The target is a response regulatory domain-containing protein from Cytophagales.

Target sequence: MSDAKKILVGEDSSIIINLTKNVLAFENYQMKAARNGKQVLELLEKEDFDLILMDISMPVMDGVECLQHIRNLPDPVKSKLPVIAISGNIRNYTPEEFRKLGFNDFIQKPLDYDKVLATVKKFLS

Starting antibody Fv, numbered sequentially along each chain: VH: EVQLVQSGAEVKKPGESLKISCKGSGYDDTDYLIGWVRQMPGKGLEWMGLILPFGSLKEYSPSFQGQVTISADKSITTAYLQWSSLKASDTAMYYCARFEVDGSEYFYSWGQGTLVTVSS VL: DIVMTQTPLSSPVTLGQPASISCRSSQSLVDEFVPGYLSWLQQRPGQPPRLLIYEASNRASGVPDRFSGSGAGTDFTLKISRVEAEDVGVYYCMQYYQLPWTFGGGTKVEIK

Structure prediction before any mutation:
Amino acid sequence: MSDAKKILVGEDSSIIINLTKNVLAFENYQMKAARNGKQVLELLEKEDFDLILMDISMPVMDGVECLQHIRNLPDPVKSKLPVIAISGNIRNYTPEEFRKLGFNDFIQKPLDYDKVLATVKKFLS
Amino acid sequence: EVQLVQSGAEVKKPGESLKISCKGSGYDDTDYLIGWVRQMPGKGLEWMGLILPFGSLKEYSPSFQGQVTISADKSITTAYLQWSSLKASDTAMYYCARFEVDGSEYFYSWGQGTLVTVSS
Amino acid sequence: DIVMTQTPLSSPVTLGQPASISCRSSQSLVDEFVPGYLSWLQQRPGQPPRLLIYEASNRASGVPDRFSGSGAGTDFTLKISRVEAEDVGVYYCMQYYQLPWTFGGGTKVEIK
């Protein structure tokens, strides 16, 4: 019997957090939410996660800056976690640019929750 | 200005089908949902379900699962609530509501309501 | 489903006096960084509902300062500091912590 996978979601919208939580629960994934990049880092320090869904556009610390901090963490398990970018503004970044920044994959808003599940499963299998 | 305009009042008999509409205007973003709410005469609000017209999510409250169909035609910014066979107990006011999924306010805009009367 | 219980069912209030409405959820509506996935709605007679409060305590745009929301976890309160004639109607709490989203039973505010 394996432990349930745990996903950290960096997202400012409580509605997106709620919808994402319900969709992830269908696959028995556990989830915690952070509302900015600093809170993402706080949770990573305190707990273990298997994957991060990270909105680029967040207050206080955006997803790009947050990713840079994550990739520089001394713990190689945490610094190498799969991080999937979520963005509503594709104009600022191409998929190749996201990969160069250190993101493992990208999902465009408005969220297609079938694609969210498929992408999460890809990195958790 | 965001506006939701619902189709007009309906008087129906048990067993008949019905499709009511909720047409939106005054917005061009795609990151929103449409929810449907029932209010039976003299009663409170009941959440029926939601749809993300530009997403893949559609969800029904358990007591409405299999009783109604929620759908959308995003080419005309319209959401629908549909019954295949009405019951007298479906007599109620039906509201649609739009709220921004990636915004700060959630149940910002409501339609004016559609009164559905089902009597034999 | 999360059950939302509102009290009182009816709140007759003298014009200019405060009103207080309670909403209790059957389970916590809190994440570590969100004090409550809870909205308050107002329904004036013959009108559709209107958003007053979101995330337990944030006043929606255009809502007067006399409305305030508070609480966290399972216990939430809507306060009207000085009731005006236009505040007559039914007030609902709604949780959006998990699907299906659910409403409280409503509290009727009326002038006595």
């Amino acid at each position: 019997m394996s432990d349930a996978k745990k996903i950290l979601v960096g997202e400012d919208s409580s509605i997106i957090i709620n919808l994402t939580k319900n969709v992830l629960a269908f696959e028995n994934y556990q989830m915690k939410a952070a509302r900015n990049g600093k809170q993402v880092l706080e949770l990573l320090e305190k707990e273990d996660f298997d994957l991060i869904l990270m909105d680029i556009s967040m207050p206080v610390m955006d997803g790009v800056e947050c990713l840079q901090h994550i990739r520089n963490l001394p713990d190689p398990v945490k610094s190498k976690l799969p991080v999937i970018a979520i963005s509503g503004n594709i104009r600022n970044y191409t998929p190749e640019e996201f990969r160069k920044l250190g993101f493992n994959d990208f999902i465009q808003k408005p969220l297609d929750y079938d694609k969210v599940l498929a992408t999460v499963k890809k990195f958790l299998s | 200005e965001v506006q939701l305009v619902q189709s007009g009042a309906e008087v129906k008999k048990p067993g008949e089908s019905l499709k009511i509409s909720c047409k939106g205007s005054g917005y061009d973003d795609t990151d929103y949902l449409i929810g449907w709410v029932r209010q039976m005469p003299g009663k409170g609000l009941e959440w029926m379900g939601l749809i993300l017209p530009f997403g893949s999510l559609k969800e029904y409250s358990p007591s409405f699962q299999g009783q109604v169909t929620i759908s959308a035609d995003k080419s005309i910014t319209t959401a629908y609530l549909q019954w295949s066979s009405l019951k007298a107990s479906d007599t109620a006011m039906y509201y649609c509501a739009r709220f921004e999924v990636d915004g700060s306010e959630y149940f910002y805009s409501w339609g004016q309501g559609t009164l559905v009367t089902v009597s034999s | 489903d999360i059950v939302m219980t509102q009290t009182p069912l009816s709140s007759p209030v003298t014009l200019g006096q405060p009103a207080s409405i309670s909403c209790r959820s059957s389970q916590s509506l809190v994440d570590e960084f969100v004090p409550g996935y809870l909205s308050w709605l107002q329904q004036r007679p013959g009108q559709p509902p209107r958003l007053l409060i979101y995330e337990a305590s944030n006043r929606a745009s255009g809502v007067p300062d006399r409305f305030s929301g508070s609480g966290a976890g399972t216990d939430f309160t809507l306060k009207i500091s000085r009731v005006e004639a236009e505040d007559v109607g039914v007030y609902y709490c709604m949780q959006y912590y998990q699907l299906p989203w659910t409403f409280g039973g409503g509290t009727k505010v009326e002038i006595k």

Every structure and binding outcome here is computed, not measured.

Adding VL W101L to the starting binder should make binding weaker. The tryptophan lies against target N18 and hydrogen-bonds to it, whereas leucine only grazes target I15, and the pose shifts. Losing both the broad ring and its NH donor is the likely cost. The starting design remains the current lead.

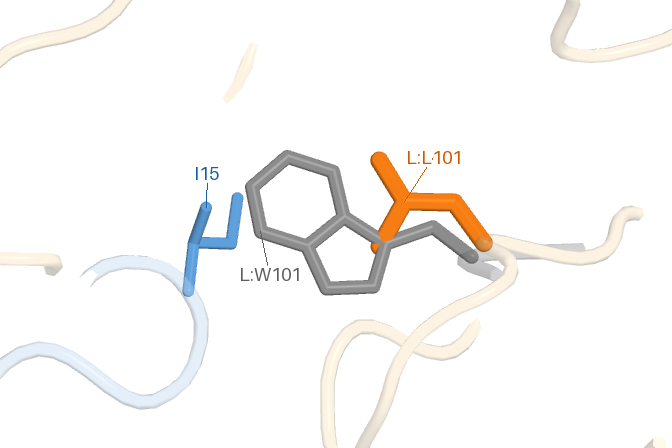
VL W101L near target I15, with the old binder laid onto the new pose, the old side chain gray, the new one orange and the target blue. These views use one predicted model apiece and draw its polar contacts as dashes; the text goes by what most predictions agree on, which may be fewer bonds.

The VH L57D mutant, modelled with the target, seems to bind about as well as the current lead. It gives up a hydrophobic contact with target L19 and puts a negative charge near target D112 and D114. New contacts elsewhere, including VH L52 against target Y113, may compensate. The substitution is not kept.

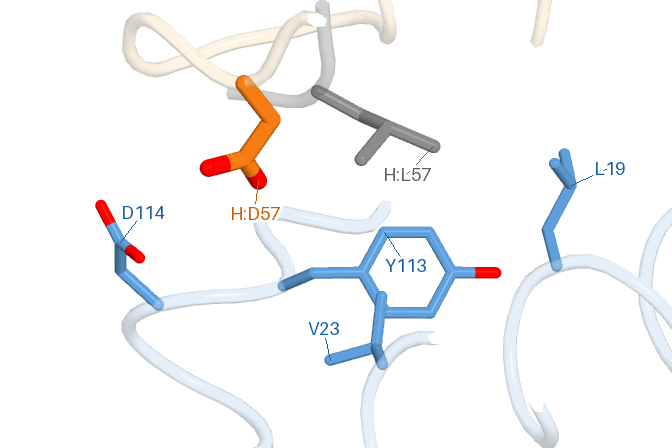
VH L57D with target L19, V23, Y113 and D114.

The predicted outcome for VH Y106F + VL F33K, against the current lead, is a loss. VH F106 still touches target I15 but lacks the hydroxyl that bonded to S14. VL K33 keeps target Q39 and L43 while trading A34 for contact and a backbone hydrogen bond with R35. Either substitution could be responsible, and both are dropped.

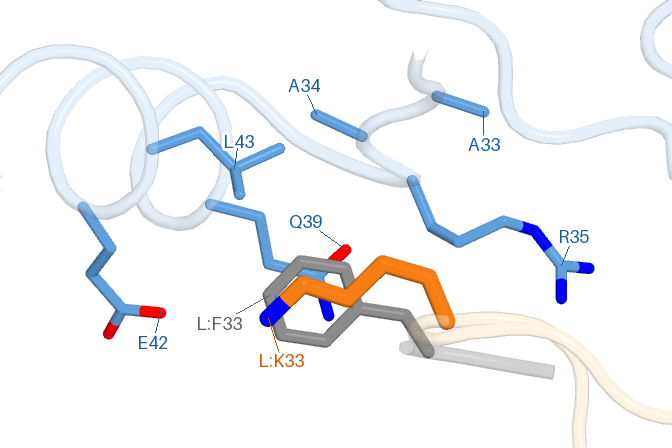
VL F33K with target A34, R35, Q39 and L43.

With VH L33Y + VL Y37R in place, computed binding is far weaker than for the current lead. Beforehand, VH L33 brushes target I15 and VL Y37 rests on target S14. The mutant cannot be placed reliably, so crowding at this helix is only a guess. Neither substitution is kept.

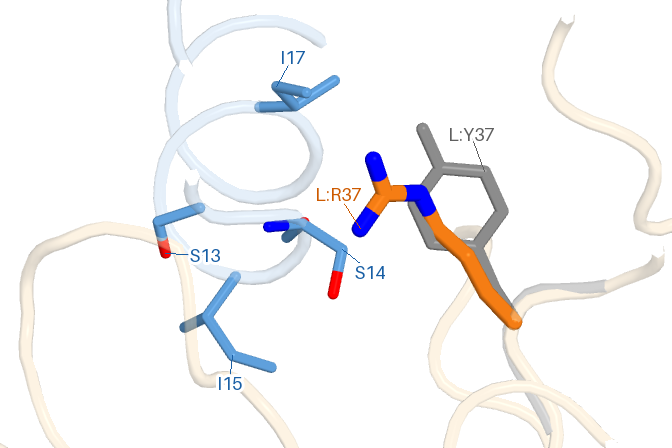
VL Y37R laid onto the earlier design's pose, with target S13, S14, I15 and I17.

Introducing VL F33W is expected to weaken binding. Tryptophan retains the phenylalanine's contacts with target A34, Q39 and L43, adds R35, and hydrogen-bonds to the backbone of A33. These contacts do not explain the loss, and the current lead stands.

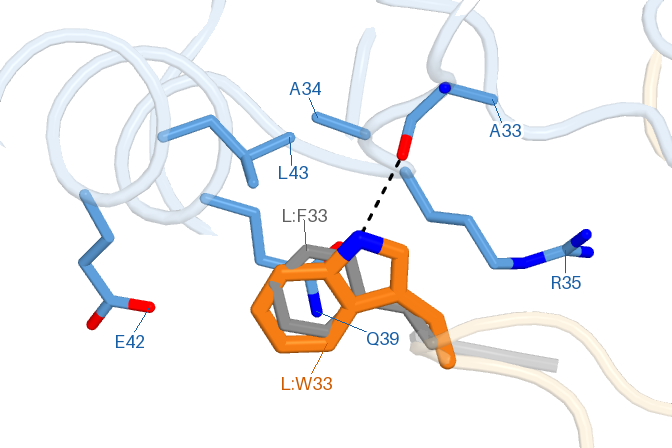
VL F33W with target A33, A34, R35, Q39 and L43.

The VH S56T + VH D102T + VL E32G mutant looks no different in modelled binding. VH T56 touches target D114 but loses the serine's hydrogen bonds along D112 to D114. Removing the two acids breaks salt bridges from VH D102 to target K109 and from VL E32 to target K46. It also takes negative charge away from target E11, D55 and E47, so the effects may cancel. The current lead is unchanged.

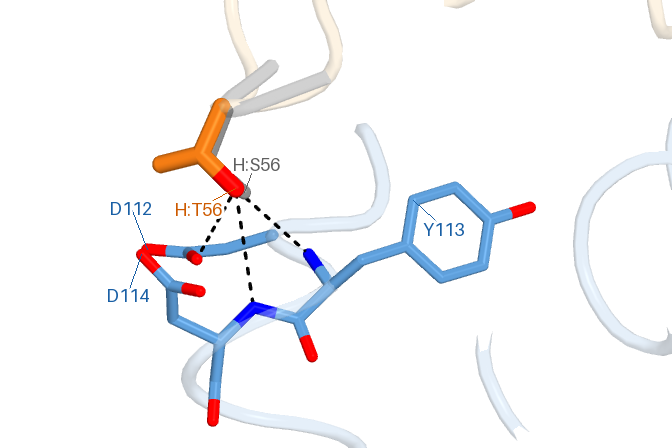
VH S56T with target D112, Y113 and D114.

For VH Y106R, the predicted outcome relative to the current lead is a gain. The tyrosine hydrogen-bonds to target S14 and leans on I15, while arginine has no persistent partner. Elsewhere, VH L52 meets target Y113 and VL F33 meets target R35. The benefit may be indirect, since the local contacts do not account for it. This mutant becomes the current lead.

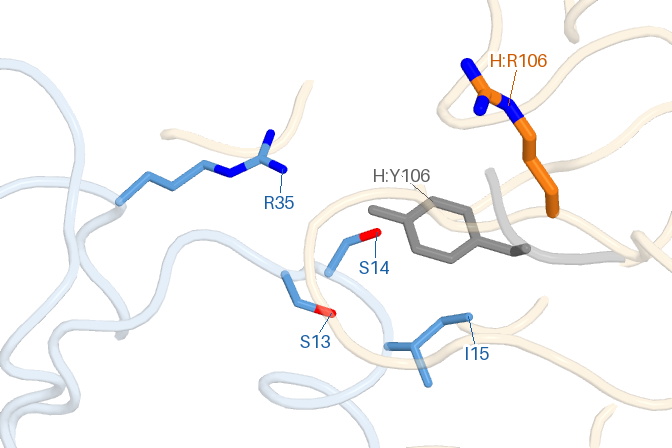
VH Y106R with target S13, S14, I15 and R35.

With VL P35E in place, predicted binding is weaker than for the current lead. The proline only skims target R35. Glutamate forms no lasting salt bridge there, and VL F33 loses its own contact with that arginine. Proline's rigidity may help shape CDR-L1, and it stays.

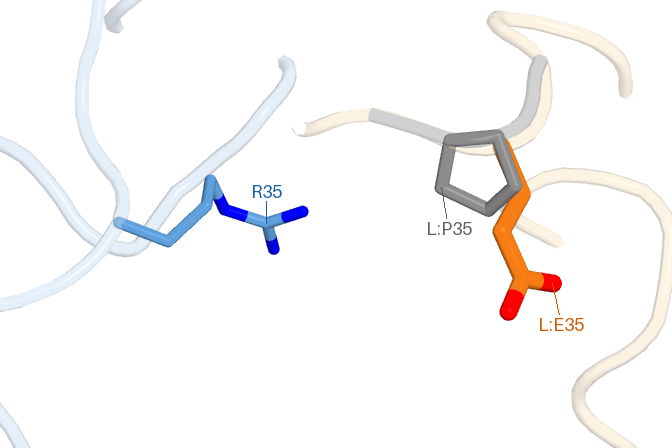
VL P35E with target R35.

Adding VH E105Y + VL W101Q should make binding far weaker. In the current lead, VH E105 hydrogen-bonds to target S13 and S14, including the S14 backbone, and VL W101 bonds to target N18. The mutant has no dependable pose, plausibly because both polar anchors are disturbed at once. It is set aside.

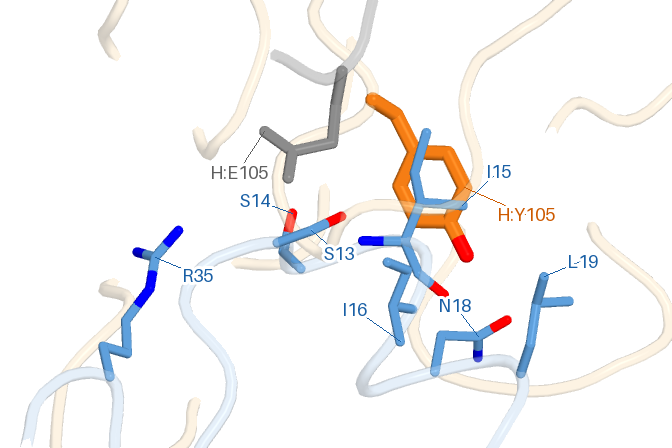
VH E105Y laid onto the earlier design's pose, with target S13, S14, I15 and N18.

Modelled in the complex, the VH F54N + VH F99I mutant appears to be a stronger binder. VH F54 hardly reaches target P110, whereas asparagine hydrogen-bonds to the backbone of target L111, as VH D31 now does too. VH I99 has less contact with target I15 than the phenylalanine had. A small polar side chain may suit the target's loop backbone, though neither substitution is tested alone. Both enter the current lead.

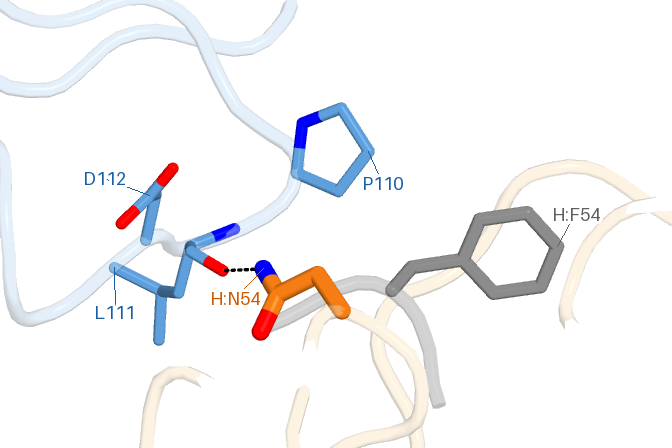
VH F54N with target P110, L111 and D112.

The computed result for VH F107V + VL Y37D + VL W101R is a large loss against the current lead. VH position 107 has no stable target contact either way. VL D37 scarcely reaches target S14, where tyrosine rested, and VL R101 loses the hydrogen bond to target N18 and most contact with I15. Stripping two aromatic rings from this helix is a plausible cause. None of these is kept.

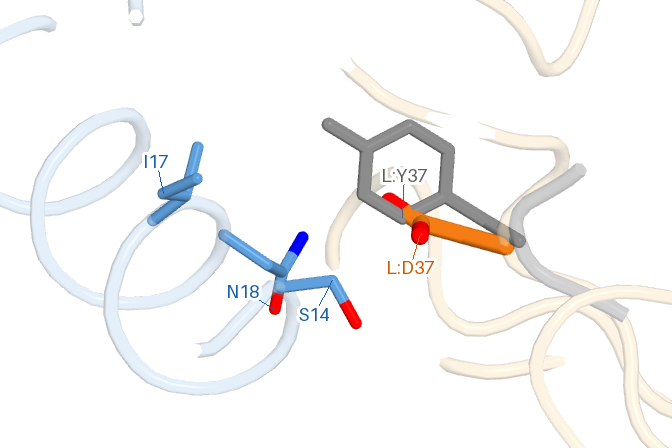
VL Y37D with target S14, I17 and N18.

With VH S104A + VL V34Q, binding is expected to be weaker than for the current lead. Neither serine nor alanine at VH 104 holds a target contact. VL Q34 keeps target R35 but loses the valine's contact with S14, suggesting that a branched hydrophobic residue fits better. The pair is dropped.

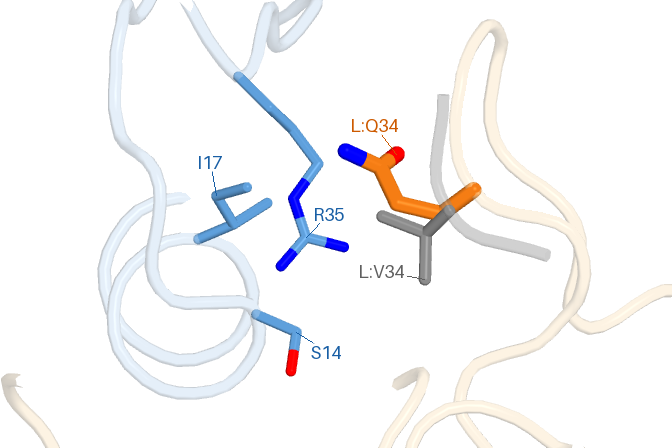
VL V34Q with target S14, I17 and R35.

Adding VH D102E + VH R106Q + VL V34I should tighten binding. VH E102 gives up the salt bridge with target K109 but escapes the like charges of E11 and D55. VH Q106 hydrogen-bonds to target S14 and touches I15, where arginine had no steady partner. VL I34 spans target S14 and R35 as valine did, and the VH S104 backbone gains a bond to target D12. Reduced repulsion and the new bonds may both contribute. All three substitutions join the current lead.

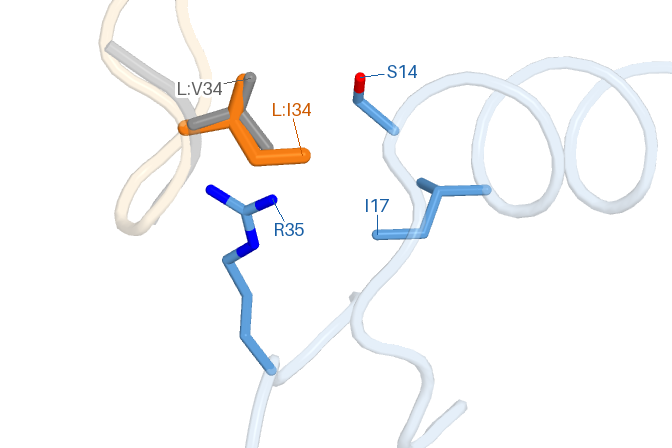
VL V34I with target S14, I17 and R35.

The VH Y108H + VL I34V mutant is, as modelled, a weaker binder. VH H108 loses the tyrosine's marginal contact with target I15, and VL V34 holds target R35 but not S14. The bond from VH S104 to target D12 also disappears, and VH E102 comes close to target E11. Valine reached target S14 in an earlier lead, so its smaller size may not be the whole cause. Neither substitution is carried forward.

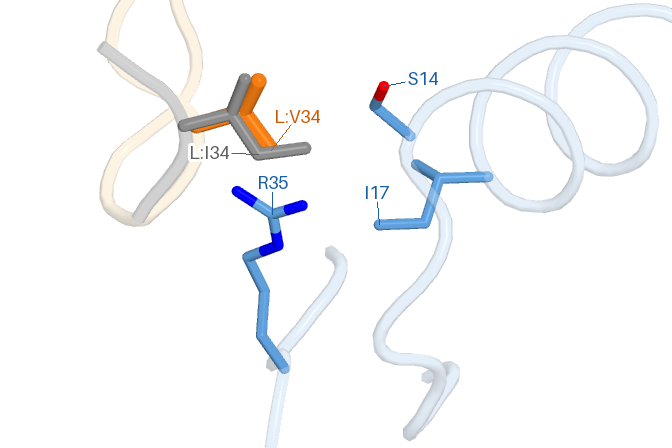
VL I34V with target S14, I17 and R35.

For VH S56H + VH G103T + VL W101I, the prediction is a large loss relative to the current lead. VH H56 loses the serine's contacts with target D112 and Y113, including a bond to the Y113 backbone. VH T103 loses the glycine's faint contact with target D12 and S13. VL I101 still meets target I15 but cannot hydrogen-bond to N18. The missing bonds probably contribute, and the mutant is set aside.

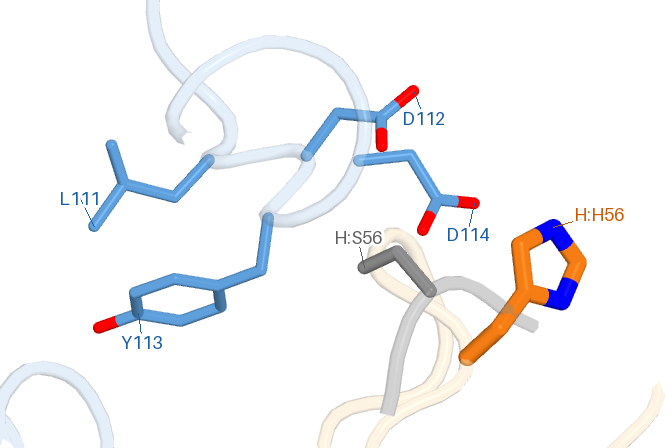
VH S56H with target L111, D112, Y113 and D114.

The best design of the series is VH F54N + VH F99I + VH D102E + VH Y106Q + VL V34I. Its interface is confidently modelled, and it is predicted to bind far better than the start.

Final sequence: VH: EVQLVQSGAEVKKPGESLKISCKGSGYDDTDYLIGWVRQMPGKGLEWMGLILPNGSLKEYSPSFQGQVTISADKSITTAYLQWSSLKASDTAMYYCARIEVEGSEQFYSWGQGTLVTVSS VL: DIVMTQTPLSSPVTLGQPASISCRSSQSLVDEFIPGYLSWLQQRPGQPPRLLIYEASNRASGVPDRFSGSGAGTDFTLKISRVEAEDVGVYYCMQYYQLPWTFGGGTKVEIK

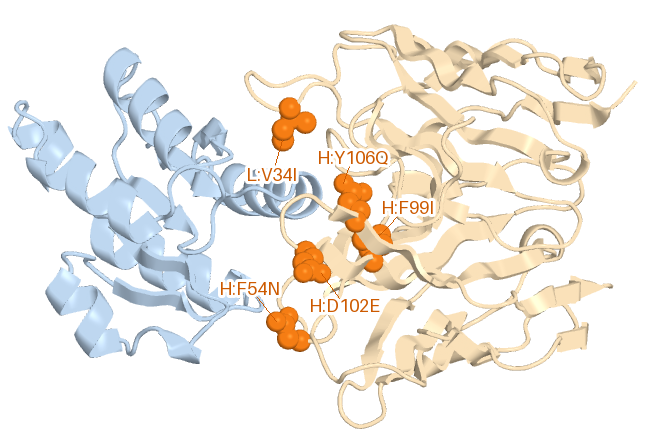
The whole final complex, with the target pale blue, the binder pale orange and the side chains that differ from the start as orange spheres.

The predictions favor a binder that covers the target helix from S14 to N22 with both hydrophobic contact and hydrogen bonds. The clearest preference is for tryptophan at VL 101, against target I15 and N18, since every mutant replacing it fares worse. Around target S14, the favored set is aromatic VL Y37, branched VL I34, polar VH Q106 and a retained VH E105, although the evidence for each comes from combined substitutions. Tyrosine is not needed at VH 106.

On either side of that helix, the models prefer phenylalanine at VL 33 against target A34, R35, Q39 and L43, with proline at VL 35, and small hydrogen-bonding residues at VH 54 and 56 along the target backbone from L111 to Y113. They argue against enlarging VL 33 to tryptophan or removing several anchors together. They also suggest that a salt bridge to target K109 is dispensable when it holds an acid beside target E11 and D55.